Mutations in a minibinder against Papaver somniferum glutathione transferase

Target, glutathione transferase: MAPLKLHGVPFSTCTARVRACLEEKNVEYEICPVDHGTGAHKRPDFISKNPFGQIPVLEDGDITLFESRAINNYIAHKYKDQGTDLLQHGNLDDFAKLLVGCEVESQQFNPTMGPIFFNIFIAPLRGWAPDQKTIDENVVKVGTVLDVYEKRLSSSKFIGT

Starting minibinder: MKKFTKEQKKNVEKFKILMKLYLKFLYLLMVANVKSEEERKRIEKRLDKIFKDYVKAVKKIIQ

Structure prediction before any mutation:
Amino acid sequence: MAPLKLHGVPFSTCTARVRACLEEKNVEYEICPVDHGTGAHKRPDFISKNPFGQIPVLEDGDITLFESRAINNYIAHKYKDQGTDLLQHGNLDDFAKLLVGCEVESQQFNPTMGPIFFNIFIAPLRGWAPDQKTIDENVVKVGTVLDVYEKRLSSSKFIGT
Amino acid sequence: MKKFTKEQKKNVEKFKILMKLYLKFLYLLMVANVKSEEERKRIEKRLDKIFKDYVKAVKKIIQ
């Protein structure tokens, strides 16, 4: 069976998010580097895989997927019978709580991490001056999100470790 | 390609900390439905490997 192709950048959080799932499912994959600094993700050959021109992209034979969280859902379902069962269980309450956690990551974490990543890595690679005010403000926001979520997790028995 | 300045490298160190915290958050999501302590430890170990690989990739970019 041909390995999955993960198009991404090794120093990005979104690529790491998919790698974490693939590694835990013990799935064979190749990393296909995308030269994000030179705009490879905006060229027609990449746009044909993801019309929003964003990494990561997963290729699995004839299926091409984008949105790292959708990719992870696909991987968890396709490989449910190997590695750790990350999403498949018979308990609706546990599944609902997992969905809340995934939405917290997507709606609270991601919007604060993105501007930080751009200014720390992307701006310098493009020769642009980082916006330090944006970095500092969003670092505070990440800390706030972590404080809120850690208190919630500390009071929950399924996340007590 | 522009080289990373001393101040930019200082910002990169801040982001490594954020990345580690992010991977801890992913860990908590991944173990939300995992009952076995042994399996939780294996997930944590694999995320440590992801962080290690991330740090290597960052060193290549800023050096």

All structures and effects on binding were computed rather than measured, and these predictions may be mistaken.

The first mutant, L18->M, M19->Q and V58->L, underperformed the starting design in silico. Binder M18 added target V139 to its contacts, Q19 replaced packing on target T13 with a hydrogen bond, and L58 reached target F11. Binder F4 and I61 both lost target L125, which may have outweighed those gains. The starting design remained the incumbent.

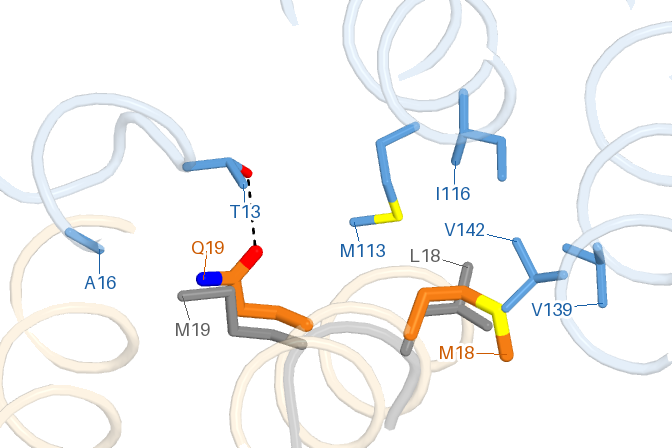
L18->M and M19->Q near target T13, M113, V139 and V142, with old side chains gray, new ones orange and target residues blue. Only one of the repeated predictions is pictured each time, with dashes for its possible hydrogen bonds; the text follows the consensus of the predictions, so the two can differ.

Pairing L18->R with V34->G also underperformed in silico, and the mutant could not be placed reliably on the target. Binder L18 had rested against target M113 and V142, whereas loop residue V34 only grazed target T84. A charge on that nonpolar patch was a plausible cause, though the mutations were not separated.

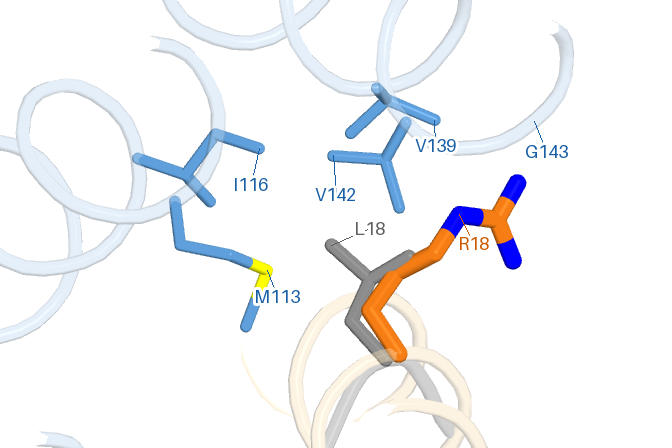
L18->R among target M113, I116, V139 and V142.

With F4->R and L26->Y, the design underperformed the incumbent by a wide margin and yielded no dependable complex. Binder F4 had covered target P124 and L125, and binder L26 had lain against target R17. Arginine may have suited the nonpolar site poorly, or tyrosine may have crowded R17.

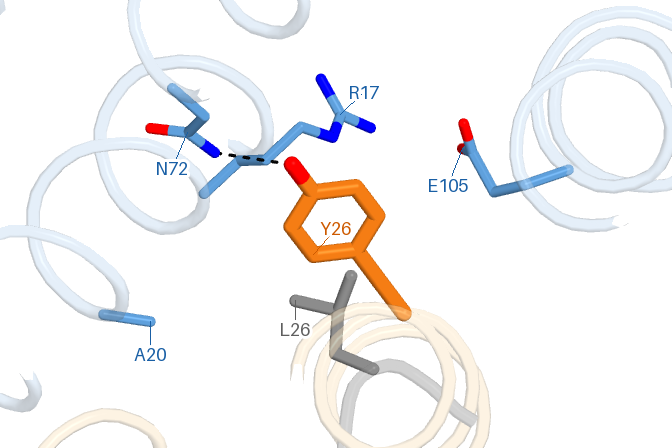
L26->Y beside target R17, A20 and E105.

The combination V12->E, F15->Y and L21->M underperformed in silico, leaving the binding mode uncertain. Binder V12 and F15 had shared target I120 and F121, F15 had also met target T13, M113, I116 and F117, and L21 had touched target L146. A carboxylate and a hydroxyl were probably costly to bury on this largely hydrophobic surface.

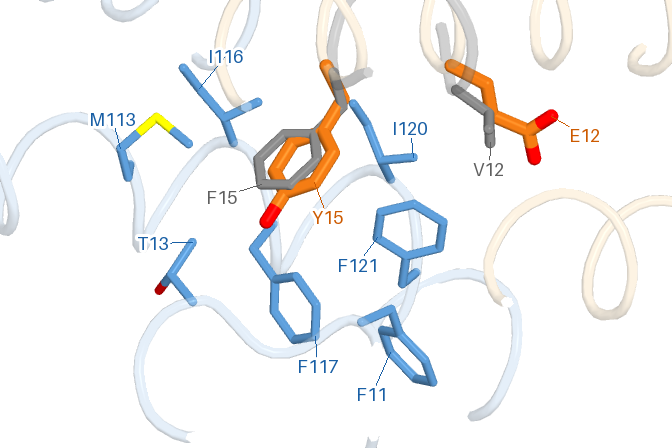
F15->Y and V12->E near target M113, F117, I120 and F121.

A mutant bearing Y22->K and E39->D underperformed severely, with no reliable placement. Binder Y22 had hydrogen-bonded to target R17 and E105 while leaning on F109, and binder E39 had bonded to target T84. Lysine could in principle pair with E105, but it lacked the ring and may have been repelled by R17.

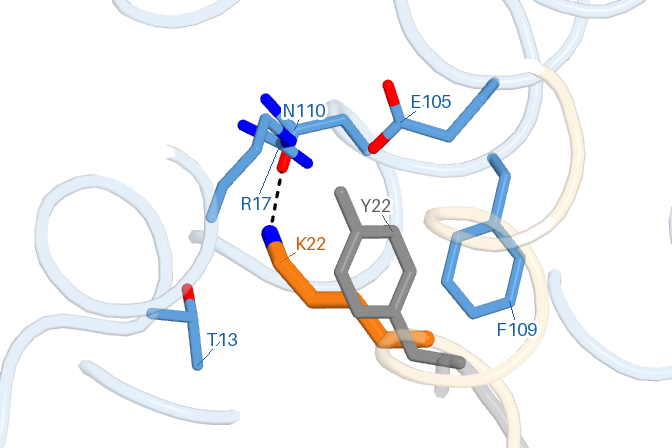
Y22->K with target R17, E105 and F109.

Together, Q8->E, M19->Y and Y54->D outperformed the incumbent by a large margin in silico, and all three were carried forward. Binder D54 kept the old tyrosine's contact with target F11, added P10, hydrogen-bonded to the F11 backbone and formed a salt bridge with target R19. Binder Y19 lay against target F11 and A16, where methionine had met T13, while E8 still touched target P124. Binder F15 and K16 also reached F11, suggesting that the gain came from a shared grip on this target loop.

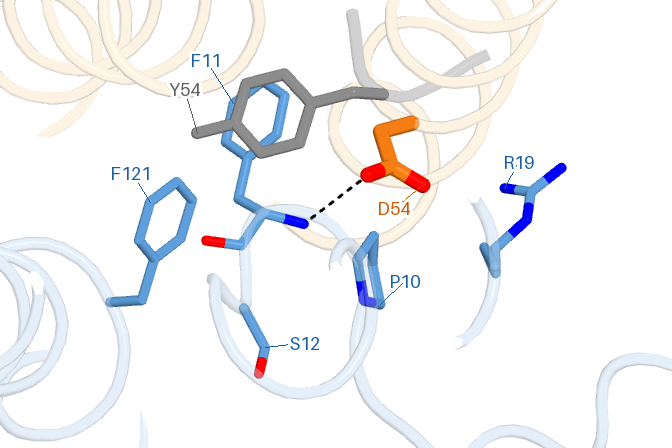
Y54->D beside target P10, F11 and R19.

Against the new incumbent, K2->R, F15->Q and E39->D underperformed heavily and gave no credible complex. Binder K2 had only skimmed the target, and E39 had bonded to target T84, but F15 had nestled among target F11, M113, I116, F117, I120 and F121. A polar amide in that hydrophobic cluster seemed the likeliest liability.

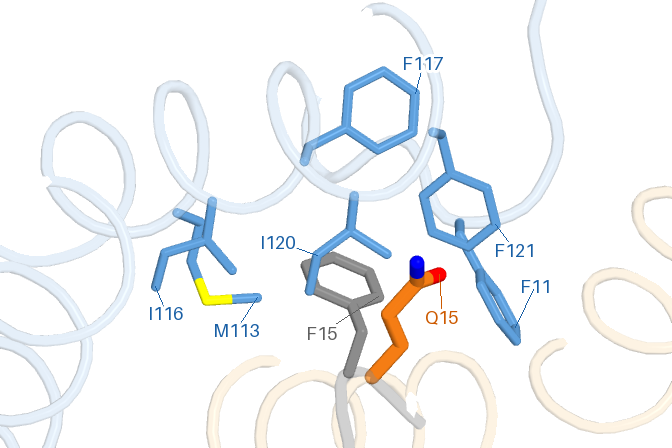
F15->Q, laid onto the earlier design's pose, among target F11, M113, F117 and I120.

The mutations V31->T, K49->R and I50->Y underperformed in silico. Binder R49 gave up the lysine's salt bridge to target E23. Binder Y50 bonded to the backbone of target A16 but lost the isoleucine's contacts with A20 and E23, and position 31 stayed disengaged. A looser hold around target E23 may explain the decline.

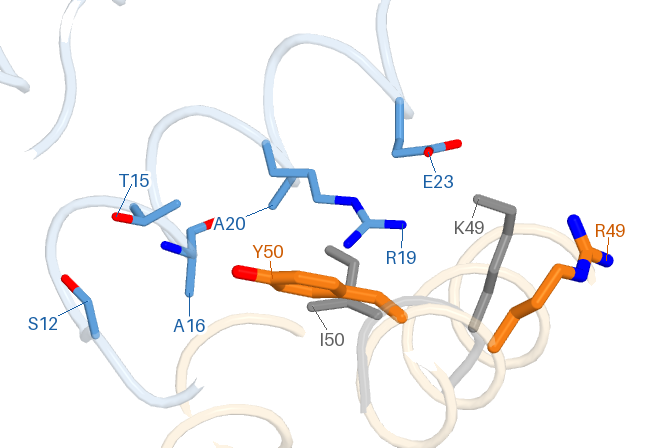
I50->Y and K49->R near target A16, R19, A20 and E23.

Next, K16->A with R46->K outperformed the incumbent in silico and replaced it. Binder A16 preserved contact with target F11 using a small, uncharged side chain. On the second helix, K46 exchanged the arginine's salt bridge to target E24 for hydrogen bonds to target N26 and the E23 backbone. Either mutation could have supplied the gain.

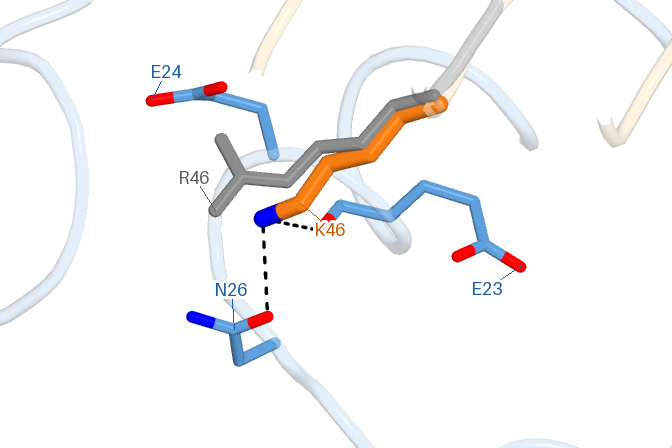
R46->K with target E23, E24 and N26.

Introducing Y19->I and I43->K produced a mutant that underperformed. Binder I19 retained target F11 but no longer reached target A16, and binder K43 turned a packing contact with target E24 into a salt bridge. That pairing apparently did not offset the shorter reach at position 19 or the loss of contacts elsewhere with target L146 and T84.

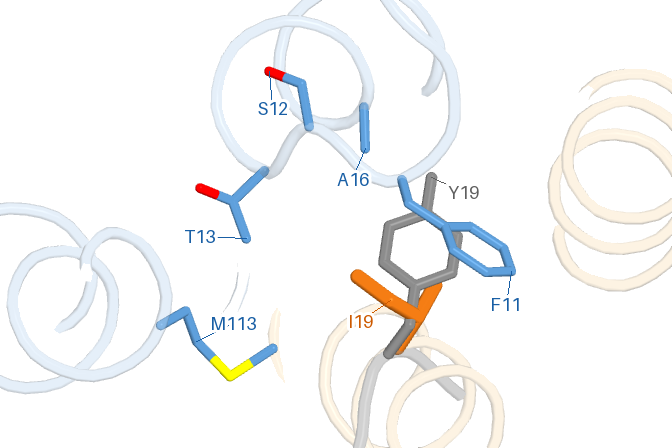
Y19->I near target F11, T13 and A16.

The K2->A and Y22->W mutant roughly matched the incumbent in silico and was not adopted. Binder W22 kept the hydrogen bond to target E105 and spread onto target A16, R17 and M113, but lost the bond to the T13 backbone. Binder A2 let go of target P124. The site appeared to accommodate a larger ring that could still donate a hydrogen bond.

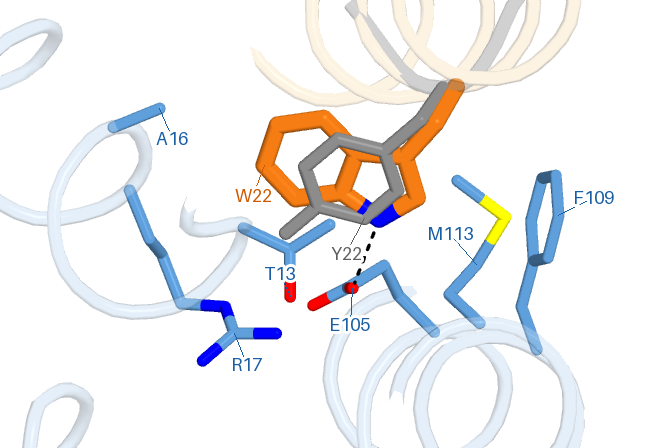
Y22->W among target T13, R17, E105, F109 and M113.

Combining N11->G with A16->R underperformed markedly. Binder G11 hardly reached target I120, on which asparagine had rested, and R16 lost the alanine's contact with target F11. Binder F4 and E8 also shed contacts with target F121, P124 and L125. Glycine may have loosened the first helix, and arginine may have fitted poorly beside F11.

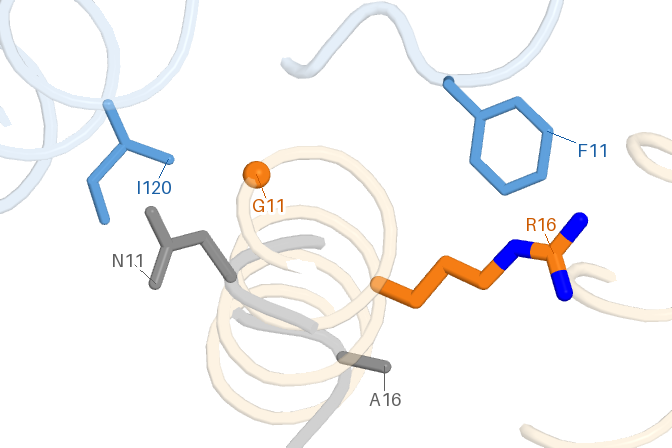
N11->G and A16->R with target F11 and I120.

E8->D and F25->R left performance in silico essentially unchanged, so the incumbent stood. Binder D8 still met target P124, while R25 kept target F109 and Y149 but lost E105. The long aliphatic stem of arginine may have stood in for part of the ring.

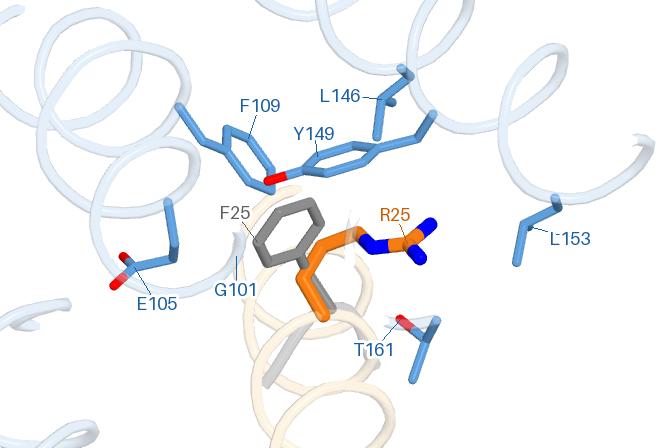
F25->R near target E105, F109 and Y149.

A mutant with N11->Q and I61->L likewise drew level with the incumbent and was set aside. Binder Q11 stayed on target I120 and added a hydrogen bond to Q132, whereas L61 withdrew from target P10 and F121. The two effects may have cancelled, or both may have been minor.

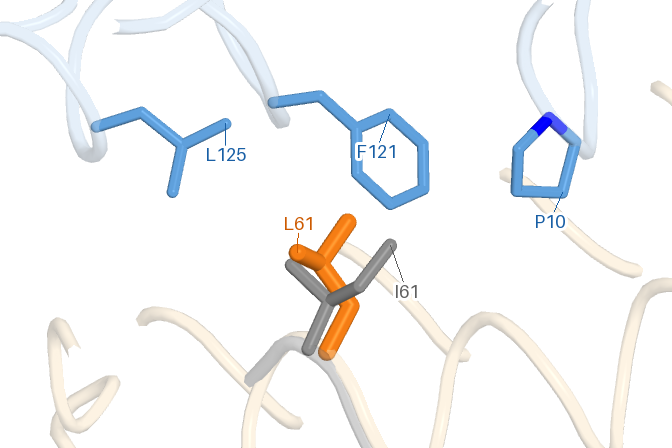
I61->L beside target P10, F121 and L125.

Y19->M, K46->R and D54->Y, each restoring a starting residue, greatly underperformed in silico. Binder M19 shifted from target F11 and A16 back to T13. Binder Y54 still touched F11 but lost both the backbone hydrogen bond and the salt bridge to target R19, while R46 recovered its bridge to target E24. This again pointed to the value of the grip around F11.

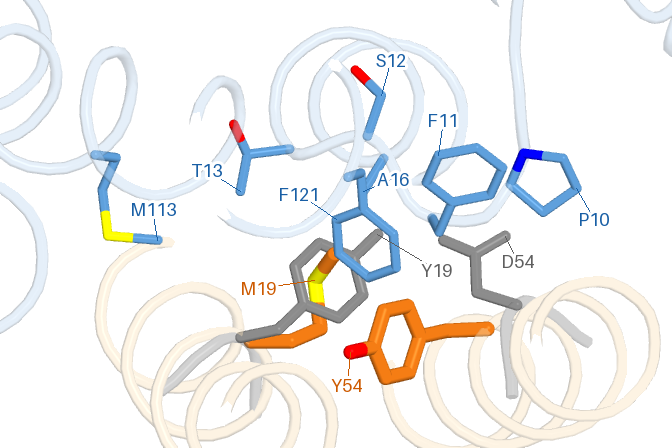
Y19->M and D54->Y near target P10, F11, T13 and A16.

The design carrying A16->H, Y19->R and L26->F underperformed sharply. Binder positions 15, 16 and 19 all lost target F11, with the new arginine settling on target T13. Binder F26 engaged target R17 and E105, where leucine had made little contact, but this apparently could not compensate for leaving the loop.

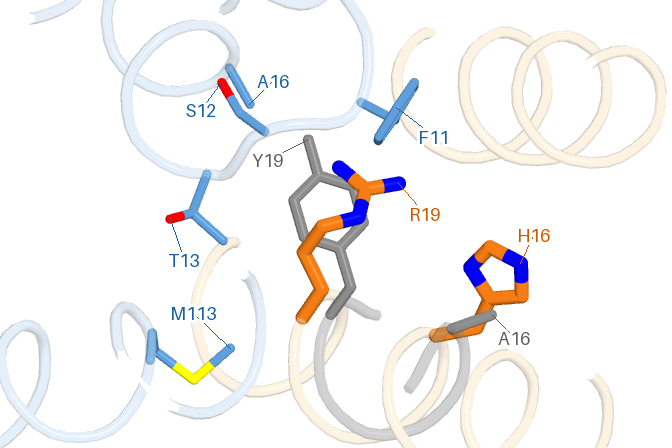
Y19->R and A16->H near target F11, S12 and T13.

With F15->L and Y19->N, the design performed on a par with the incumbent, which was retained. Binder L15 kept target F11, F117 and I120 but fell short of M113 and I116. Binder N19 lost target A16 yet stayed on F11 and bonded to its backbone, and binder F51 joined it against F11. These additions may have balanced the losses, which included the salt bridge from binder D54 to target R19.

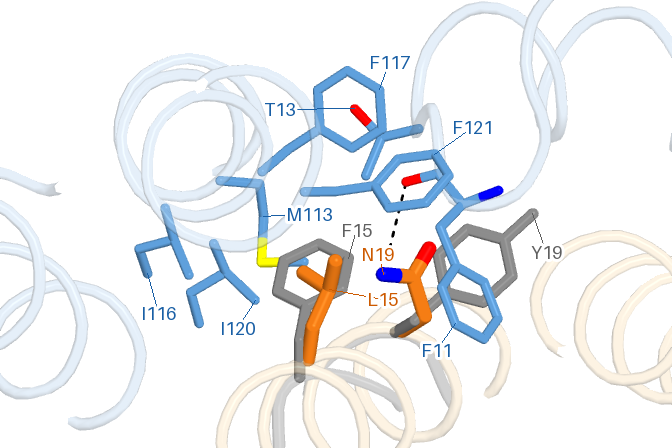
F15->L and Y19->N among target F11, M113, F117 and I120.

The pair K2->H and A32->I outperformed in silico and became the incumbent. Both mutations lay in binder loops. H2 kept the lysine's contact with target P124, bonded to its backbone and reached L125. Alanine had made no lasting contact, whereas I32 rested on target Q88, D94 and K97. Extending the interface at its edges probably helped, although neither mutation was tested alone.

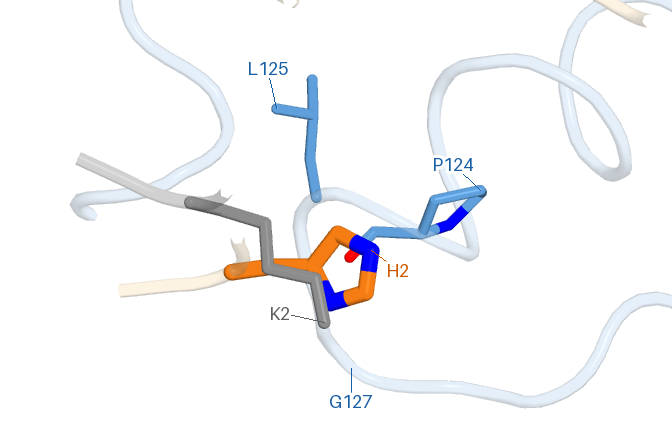
K2->H with target P124, L125 and G127.

Adding Y19->N, Y27->F and N33->S to that design caused it to underperform by a large margin. Binder N19 again traded target A16 for a bond to the F11 backbone. Binder F27 left target A20 and E24, and S33 bonded to target Q88 in place of D94. Because N19 had been tolerated earlier, the other two mutations or the changed background may have been responsible.

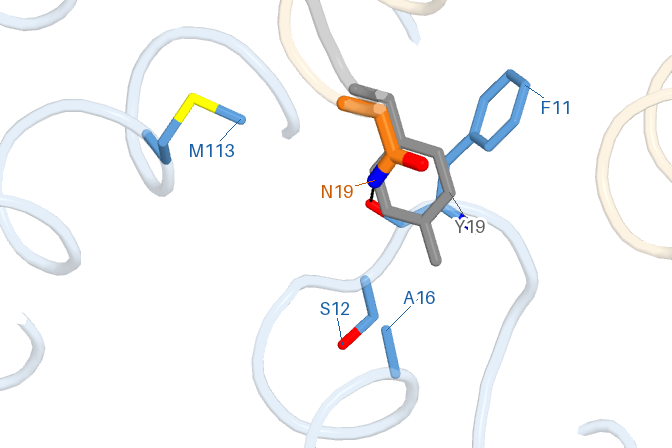
Y19->N near target F11, S12 and A16.

The best design overall carried K2->H, Q8->E, K16->A, M19->Y, A32->I, R46->K and Y54->D. It far outperformed the starting design in silico, and its interface was predicted with confidence.

Final minibinder: MHKFTKEEKKNVEKFAILYKLYLKFLYLLMVINVKSEEERKRIEKKLDKIFKDDVKAVKKIIQ

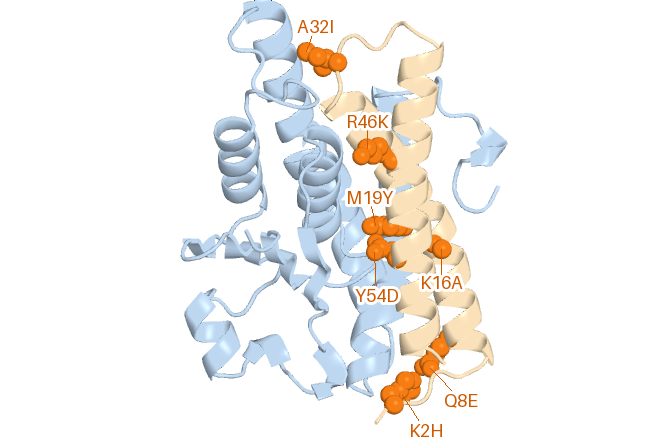
The whole final complex, with the target pale blue, the binder pale orange and side chains that differ from the start as orange spheres.

Overall, the predictions favored a binder that enclosed target F11 from both helices, with tyrosine at binder position 19, a small alanine at 16, and aspartate at 54 to meet the loop backbone and target R19. Along the first helix they favored nonpolar residues at 12, 15 and 18, facing the target surface from M113 to I120, and an aromatic hydrogen-bond donor at 22, facing target E105 and F109. On the second helix, lysines at 46 and 49 complemented target E23, with isoleucine at 50 alongside. At the edges, the preferred design had histidine at 2 and phenylalanine at 4 against target P124 and L125, tyrosine at 27 against target A20 and E24, and isoleucine at 32 and asparagine at 33 near target D94.

The predictions disfavored mutants with charged or more polar side chains at binder positions 4, 12, 15 and 18, lysine at 22, arginine or histidine at 16, glycine at 11, or a residue at 19 that settled on target T13 instead of F11. Since every mutant combined mutations, each of these positional preferences remained an inference.